# Binder mutations against Ribosome-binding factor A

The target is Ribosome-binding factor A from Bacteria.

Target sequence: MSRRSNNGSARQYPRTARLNELLREIIAEEIDHLDDDRLQLLTVTSVVVDGDLRHAQVFYDSLQGEEGDAEILEALGEMRWKLQGAIARQARMKHTPGLSFAPDHGVRSGARIESLLAELPEPGPEPTES

Starting binder sequence: SLYERLLRIAEDIVEEYVQRYPGFSDIELLKEIRKALKERFPDSQLYNIMMILIIGSLREYRARHQ

This is the structural model for those sequences.
């Protein structure tokens, strides 16, 4: 019935969810490895790669909240090349995507948390209550 | 809901670690929490969600105790 294996004809819905998570993991681990003092209170919440795989937006949250964003964005910009290098070595993509960085304002509201939970490979632990 | 249950777990972890390590900086505290979460949640997606909830919970905890 649903032949939604589509790639590019359906509304830009990315078929890239697995790639998104792979890139998030690579980027988060490289940030941890670089051990930059400005990024010690940060977590990478998600990565969203464009359908053409040329650009990825990296979302983060931090304990400092908005007060830390200017310093965090500066640090991430300075290490962008290193993060792209880690992607190139580990993701085996045809082209390494360009990176942009933004704070993840949605995770504080909880709305994005439910979408992240929906991406888990097997939702199972919660009994349904209707 | 699953979200509410995971949030409760994150809040409990934050409270436990803050009280157990009262002299720790937030950096030291988060390093200990990350280490424990990696053992407890080896799946990277669930670990990610838990770290997101931990950060939010710790931020709120600190705001209440400022």
């Amino acid at each position: 019935m649903s032949r939604r294996s589509n790639n590019g004809s359906a509304r830009q819905y990315p078929r890239t969810a697995r790639l998104n998570e792979l890139l998030r993991e690579i980027i988060a681990e490289e940030i941890d490895h670089l051990d930059d003092d400005r990024l010690q209170l940060l977590t990478v919440t998600s990565v969203v790669v464009d359908g053409d795989l040329r650009h990825a937006q990296v979302f983060y949250d931090s304990l400092q909240g908005e007060e830390g964003d200017a310093e965090i964005l500066e640090a991430l910009g300075e290490m962008r090349w290193k993060l792209q290098g880690a992607i190139a070595r580990q993701a085996r993509m045809k082209h390494t995507p360009g990176l942009s960085f933004a704070p993840d304002h949605g995770v504080r509201s909880g709305a994005r948390i439910e979408s992240l939970l929906a991406e888990l490979p097997e939702p199972g632990p919660e009994p349904t209550e209707s | 809901s699953l979200y509410e249950r995971l949030l409760r777990i994150a809040e409990d972890i934050v409270e436990e670690y803050v009280q157990r390590y009262p002299g720790f900086s937030d950096i030291e505290l988060l390093k200990e929490i990350r280490k424990a979460l990696k053992e407890r949640f080896p799946d990277s997606q669930l670990y990610n969600i838990m770290m997101i909830l931990i950060i939010g919970s710790l931020r709120e905890y600190r705001a209440r105790h400022q």

Every structure and every binding effect described here comes from computation; nothing has been measured in an experiment.

## R34Y/S44E

The first variant changes two binder residues of the starting design, which serves as the reference. R34, on helix 2, uses its side chain to hydrogen-bond the backbone of target Q40 and L42. S44, at the start of helix 3, hydrogen-bonds target E21 through its side chain and target R24 through its backbone.

Due to R34Y/S44E, the interaction is predicted to be badly undermined, and the reference stays as it is. The model gives no reliable placement for Y34 or E44, so their new contacts cannot be described. One possible reason is that E44 brings a negative charge towards E21, which is also negative, but the two mutations are not separated.

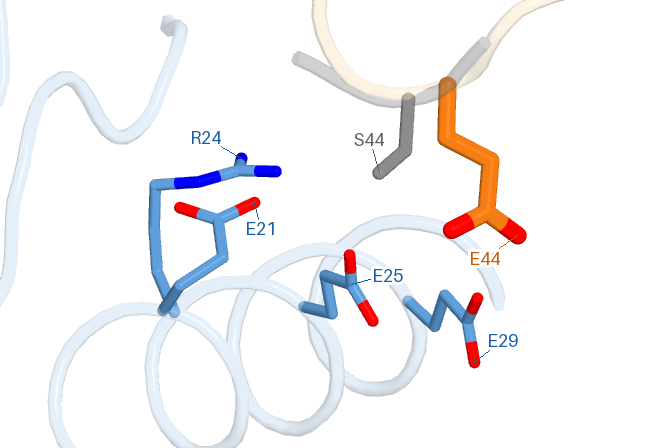
Close-up of S44E, with the old side chain in gray, the new one in orange and target residues E21, R24, E25 and E29 in blue. These views use one predicted model apiece and draw its polar contacts as dashes; the text follows the consensus of the predictions, so the two can differ.

## I52V

I52 lies on helix 3 of the binder, where its hydrophobic side chain rests against target T45, V107 and I113.

It seems that the I52V variant binds the target much less strongly than the reference, according to the prediction, and the mutation is not kept. V52 has no dependable modelled position. Valine is also hydrophobic but smaller, so it may fill the space less well. That alone hardly explains so large a drop.

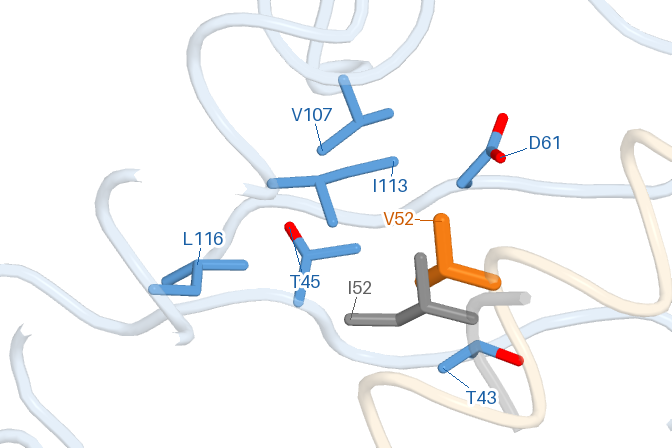
Close-up of I52V, with target residues T43, T45, D61, V107, I113 and L116.

## I55S

I55, one helical turn further along helix 3 of the binder, makes contact with target S62.

If I55S is applied to the binder, the prediction is that binding will go down, and by a wide margin. The reference keeps I55. The pose of S55 is too uncertain to yield contacts. Serine is smaller and polar, so the likely cost is the loss of hydrophobic bulk at this position.

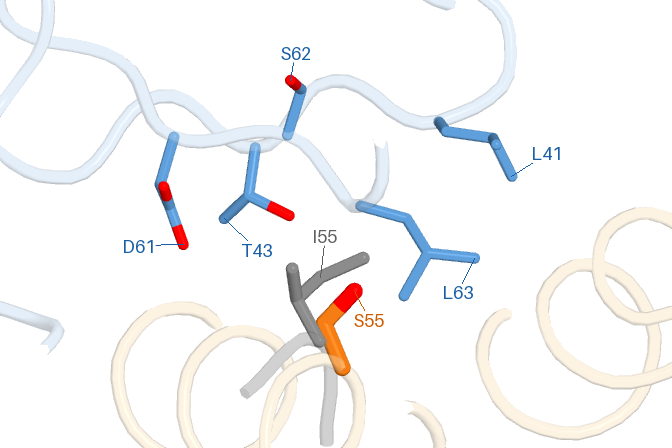
Close-up of I55S, with target residues L41, T43, D61, S62 and L63.

## G23D

G23 sits in the loop between helices 1 and 2 of the binder and has no lasting contact with the target.

Due to G23D, the interaction is predicted to be reinforced, and the variant becomes the new reference. D23 makes no lasting contact with the target either, so the contacts do not explain the gain. An effect on the binder's own fold is possible, but nothing here demonstrates it.

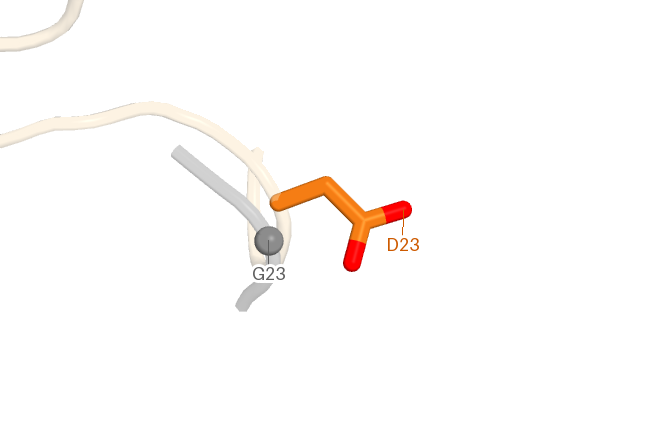
Close-up of G23D, where no target residue is close enough to be drawn.

## Y17H/D43Q

This variant adds two mutations to the reference carrying D23. Y17, on helix 1 of the binder, has no lasting contact with the target. D43, in the loop before helix 3, makes only marginal contact with target L120.

It seems that the Y17H/D43Q variant binds the target more strongly than the reference, as far as the model can tell. Both mutations are carried forward, alongside D23. H17 still stays clear of the target, while Q43 now rests against target P121, and binder Q45 also gains contact with P121. The longer, uncharged glutamine may suit this spot better than aspartate, but the gain belongs to the pair, since neither mutation is tested alone.

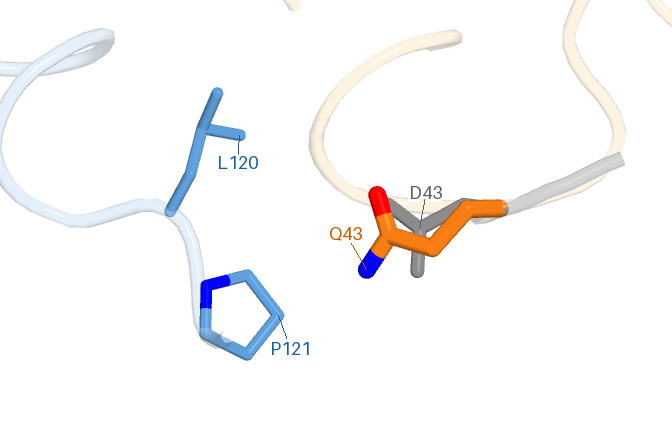
Close-up of D43Q, with target residues L120 and P121.

## R8M/R59E

R8, on helix 1 of the binder, has no lasting contact with the target. R59, near the end of helix 3, forms a salt bridge with target D61 and hydrogen-bonds the backbone of target S62 through its side chain. It also lies close to target R108, which has the same charge.

If R8M/R59E is applied to the binder, binding is expected to go down steeply, so the reference is retained. M8 remains without a target contact, while E59 forms a new salt bridge with R108. Elsewhere, binder L6 gains contact with target L117, L30 with L63, and Q45 with L120. Against that, I27 loses target Q40, K31 loses its salt bridge with D35, and S44 loses its hydrogen bond to E21. A negative charge near D61 may be unfavorable, although R8M cannot be ruled out as a contributor.

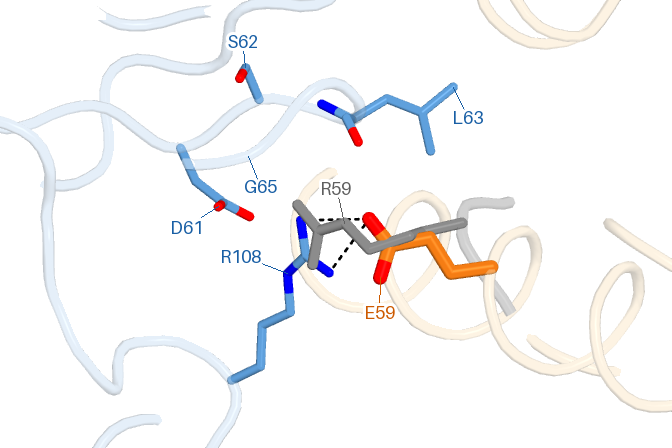
Close-up of R59E, with target residues D61, S62, L63, G65 and R108.

## I52V on the updated reference

The same valine mutation is now made alongside D23, H17 and Q43. In this reference, binder I52 touches target T45 and V107.

Due to I52V, the interaction is predicted to be undermined, though less severely than in the starting design. I52 stays in the reference. This time V52 has a clear modelled position and keeps its contacts with both T45 and V107. Binder S44 gains a side-chain hydrogen bond to target R24, and I55 gains contact with L63. The contact list therefore does not account for the loss; the smaller size of valine is the plainest candidate.

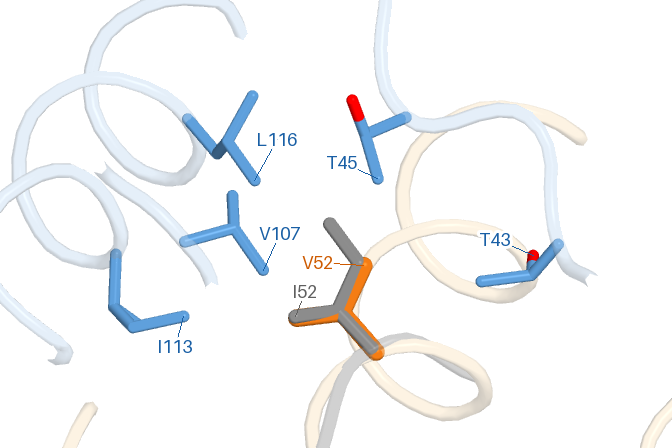
Close-up of I52V in the updated reference, with target residues T43, T45, V107, I113 and L116.

## I52F

This mutation replaces the same binder residue, I52, with a larger aromatic one. The isoleucine's contacts are again target T45 and V107.

It seems that the I52F variant binds the target far less strongly than the reference, by the model's estimate, and I52 is kept. F52 cannot be placed with confidence. Its ring is probably too bulky for the space that isoleucine occupies.

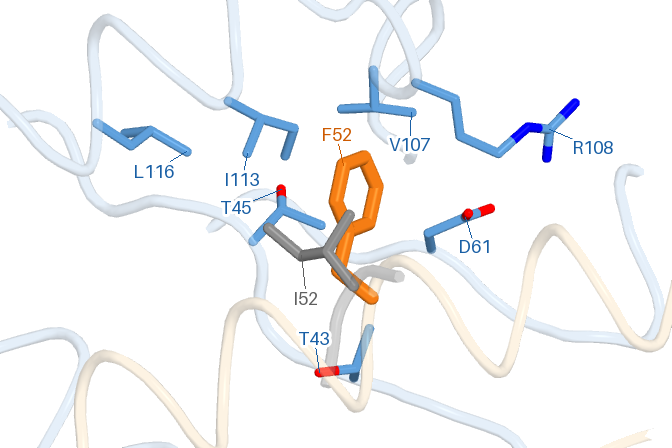
Close-up of I52F, with target residues T43, T45, D61, V107, R108, I113 and L116.

## S1M

S1 is the first residue of the binder and makes no lasting contact with the target.

If S1M is applied to the binder, binding is predicted to go down, and serine remains in the reference. M1 makes no lasting contact either. The one change recorded at the interface is a gain: binder N48 now hydrogen-bonds target R24. The contacts therefore leave the decline unexplained.

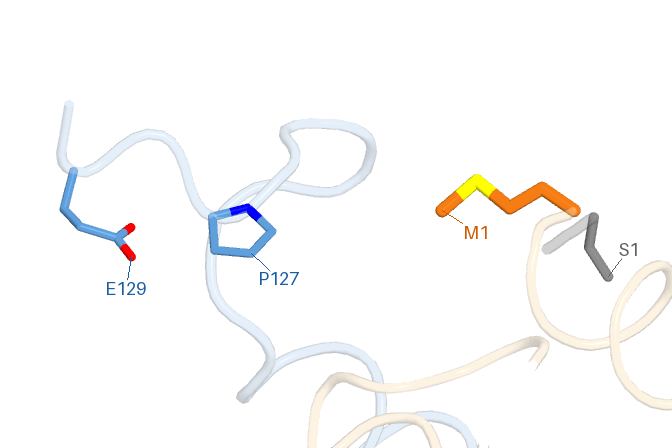
Close-up of S1M, with target residues P127 and E129.

## R59Q

In the reference, binder R59 has its salt bridge with target D61, its side-chain hydrogen bond to the backbone of S62, and the like charge of R108 nearby.

Due to R59Q, the interaction is expected to be essentially undisturbed. With no clear gain, the reference keeps R59. Q59 exchanges the old contacts for new ones: it touches target L63, hydrogen-bonds that residue's backbone, and forms another hydrogen bond with R108. Binder S44 gains a side-chain hydrogen bond to target R24, I52 touches R108, and I55 touches L63, while Q45 loses P121. A neutral, polar side chain may offset the lost salt bridge because it can still hydrogen-bond without placing a like charge beside R108.

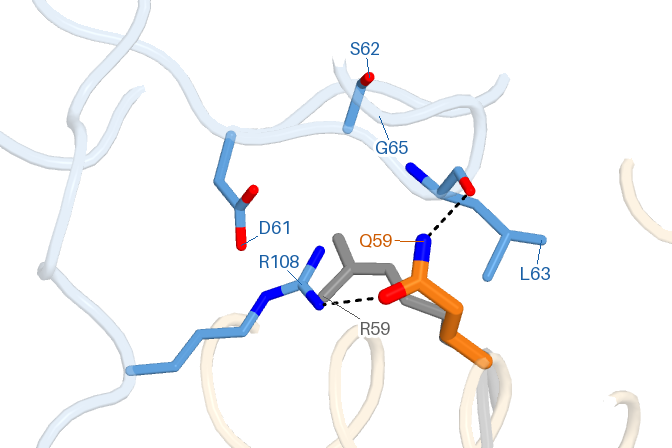
Close-up of R59Q, with target residues D61, S62, L63, G65 and R108.

## K38L/L53F

K38, on helix 2 of the binder, has no lasting contact with the target. L53, on helix 3, lies against target I113.

It seems that the K38L/L53F variant binds the target much less strongly than the reference, on the model's reckoning, and neither mutation is adopted. Neither L38 nor F53 has a trustworthy position. Phenylalanine is bulkier than leucine and may fit poorly beside I113, but the combined result does not show which mutation matters.

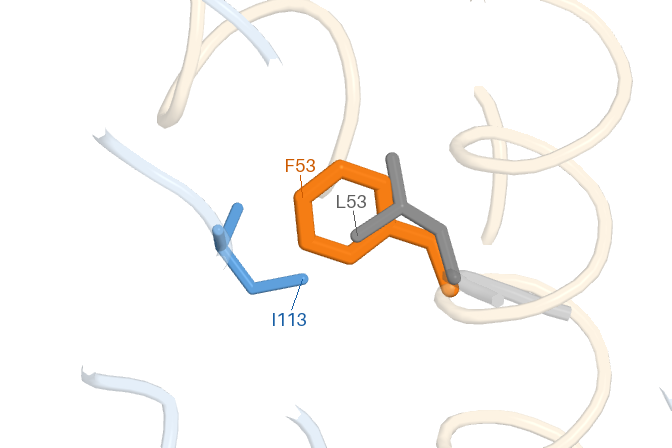
Close-up of L53F, with target residue I113.

## I55V

Binder I55 is still in contact with target S62. Valine keeps the hydrophobic character and removes some of the size.

If I55V is applied to the binder, the model expects binding to go down strongly, and I55 is retained. V55 touches target L63 instead of S62, and binder Q45 moves its contact from P121 to L120. The smaller side chain may not fill this position as isoleucine does, although the modest change in contacts does not explain the size of the loss.

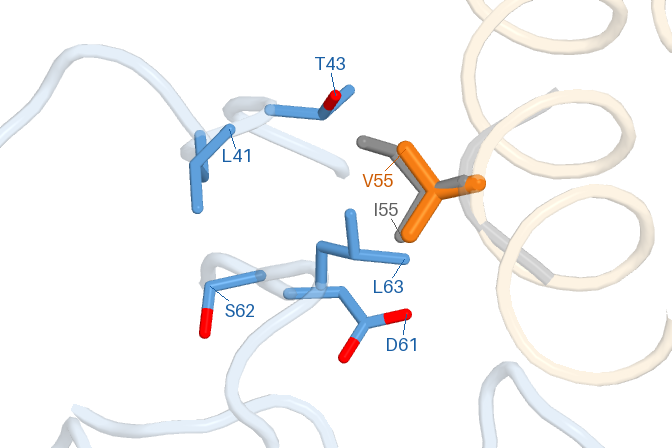
Close-up of I55V, with target residues L41, T43, D61, S62 and L63.

## L30K/I52N

Both binder residues changed here are hydrophobic in the reference. L30, on helix 2, touches target L41, and I52, on helix 3, touches target T45 and V107.

Due to L30K/I52N, the interaction is predicted to be severely undermined, so both original residues stay. The model offers no reliable pose for K30 or N52. Placing a charged and a polar side chain where hydrophobic ones sat is a likely cause, but the two effects cannot be divided.

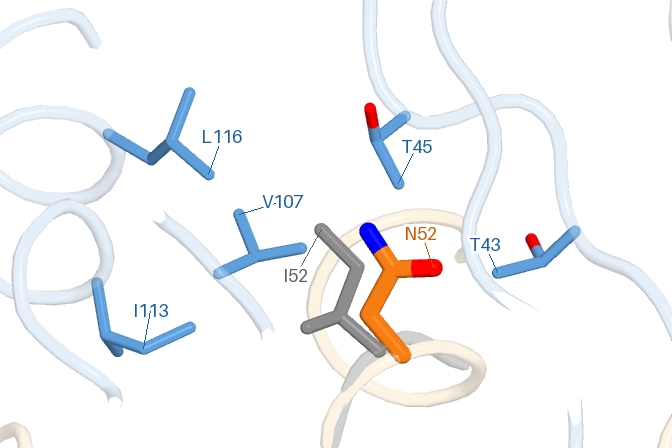
Close-up of I52N, with the variant laid onto the earlier design's pose and target residues T43, T45, V107, I113 and L116.

## N48Y

N48, on helix 3 of the binder, lies against target R24, and its side chain hydrogen-bonds the backbone of target T45.

It seems that the N48Y variant binds the target far less strongly than the reference, if the prediction holds, and N48 is kept. Y48 has no settled position in the model. Tyrosine can form hydrogen bonds too, but its large aromatic side chain may not fit in the space asparagine uses.

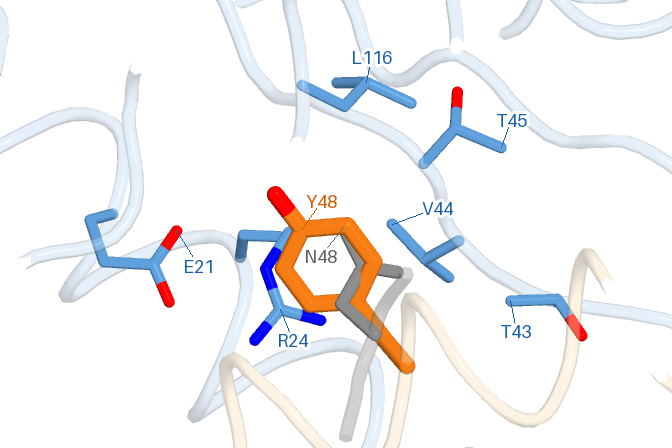
Close-up of N48Y, with target residues E21, R24, T43, V44, T45 and L116.

## I49W

I49, the neighbor of N48 on helix 3 of the binder, touches three target leucines: L116, L117 and L120.

If I49W is applied to the binder, binding is predicted to go down by a large amount, and isoleucine stays in the reference. No dependable contacts can be read for W49. Tryptophan is largely hydrophobic, so its much greater size is the more likely problem.

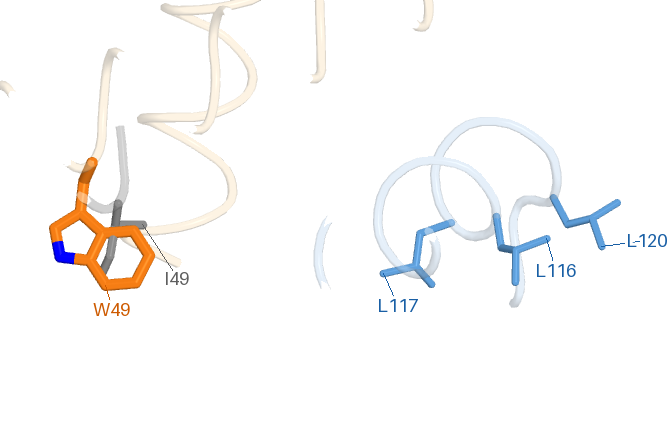
Close-up of I49W, with target residues L116, L117 and L120.

## N48S

This mutation shortens binder N48, whose partners are target R24 and the backbone of T45.

Due to N48S, the interaction is predicted to be heavily undermined, and the reference is unchanged. S48 is not placed reliably. Serine is polar, but it is smaller and lacks the amide group, so it may be unable to replace both of asparagine's contacts.

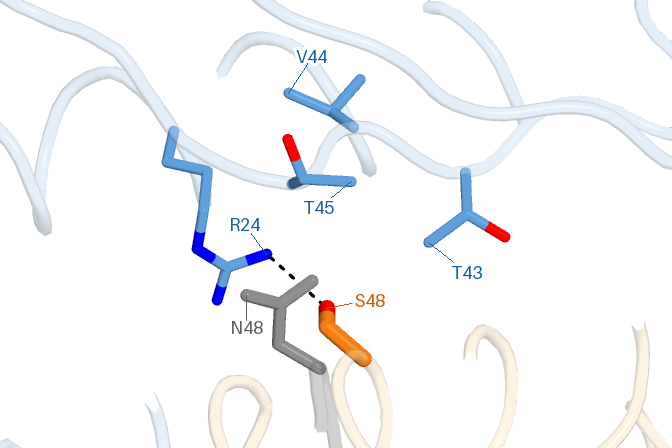
Close-up of N48S, with target residues R24, T43, V44 and T45.

## N48D

Aspartate is close to asparagine in size but carries a negative charge. The binder residue it replaces, N48, has the same contacts as before, with target R24 and the backbone of T45.

It seems that the N48D variant binds the target much less strongly than the reference, in the model's view, and N48 remains. D48 has no confident placement. The opposite charge of R24 might have been expected to help, so the loss of the neutral amide may matter more.

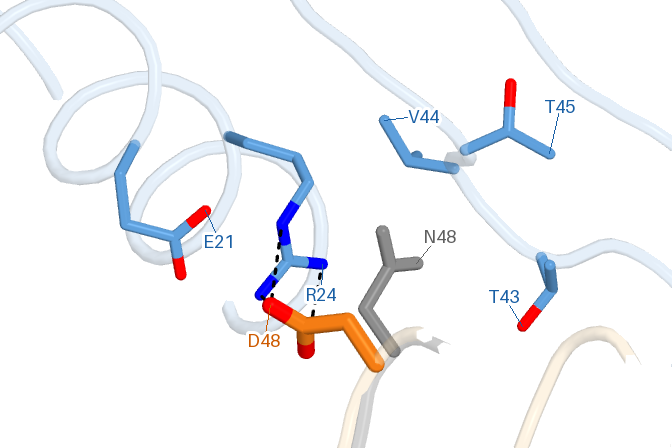
Close-up of N48D, with target residues E21, R24, T43, V44 and T45.

## I49N

Here a polar residue replaces binder I49, which touches target L116, L117 and L120.

If I49N is applied to the binder, binding is expected to go down greatly, and I49 is retained. The position of N49 is too uncertain to interpret. A polar amide is probably a poor match for three leucines.

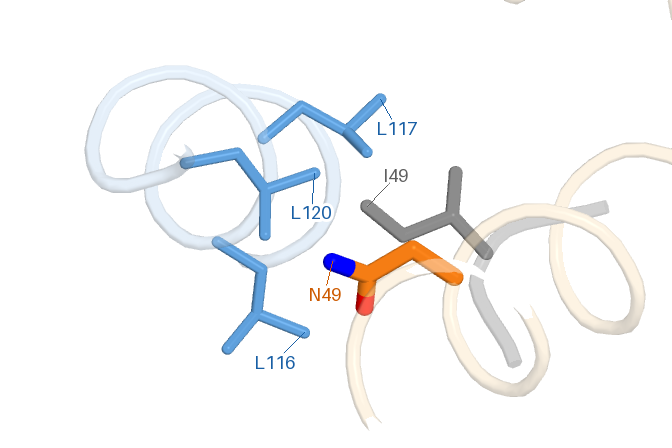
Close-up of I49N, with target residues L116, L117 and L120.

## Final design

The best design overall is the starting binder with G23D, Y17H and D43Q. It is predicted to bind far better than the starting design, and its modelled interface is confident.

Final binder sequence: SLYERLLRIAEDIVEEHVQRYPDFSDIELLKEIRKALKERFPQSQLYNIMMILIIGSLREYRARHQ

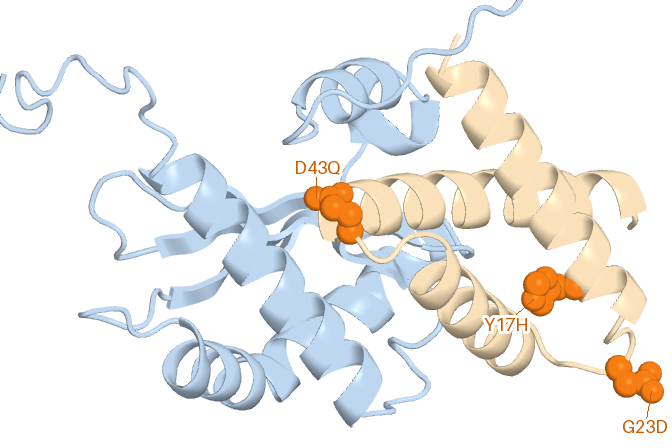
The whole final complex, with the target in pale blue, the binder in pale orange and the side chains that differ from the start shown as orange spheres.

## What this target wants from a binder

The predictions favor a binder whose helix 3 carries a close-fitting hydrophobic face. Position 49 faces target L116, L117 and L120 and favors isoleucine; both a bulky tryptophan and a polar asparagine are predicted to be far worse. Position 52, against T45 and V107, also favors isoleucine. Valine loses in both backgrounds and phenylalanine loses heavily, while asparagine fails only in company with L30K. At position 55, near S62, even the small step to valine is costly. Hydrophobic character alone is not enough at these positions; size matters too.

Position 48 favors asparagine, which meets R24 and the backbone of T45. Tyrosine, serine and aspartate all fare far worse, so neither polarity nor a charge opposite to R24 is a sufficient substitute.

Position 59 is more tolerant. Arginine pairs with D61, and glutamine does about as well through different contacts. Glutamate is best avoided near D61, with the reservation that it is tested only together with R8M.

Leucine at positions 30 and 53, arginine at 34 and serine at 44 all belong to the favored interface. The evidence for keeping them is weaker, because each is changed only as part of a pair.

Residues away from the interface deserve attention as well. G23D helps and S1M hurts, yet neither residue touches the target. Glutamine at position 43, beside P121, is favored together with histidine at 17, and their separate contributions remain unknown.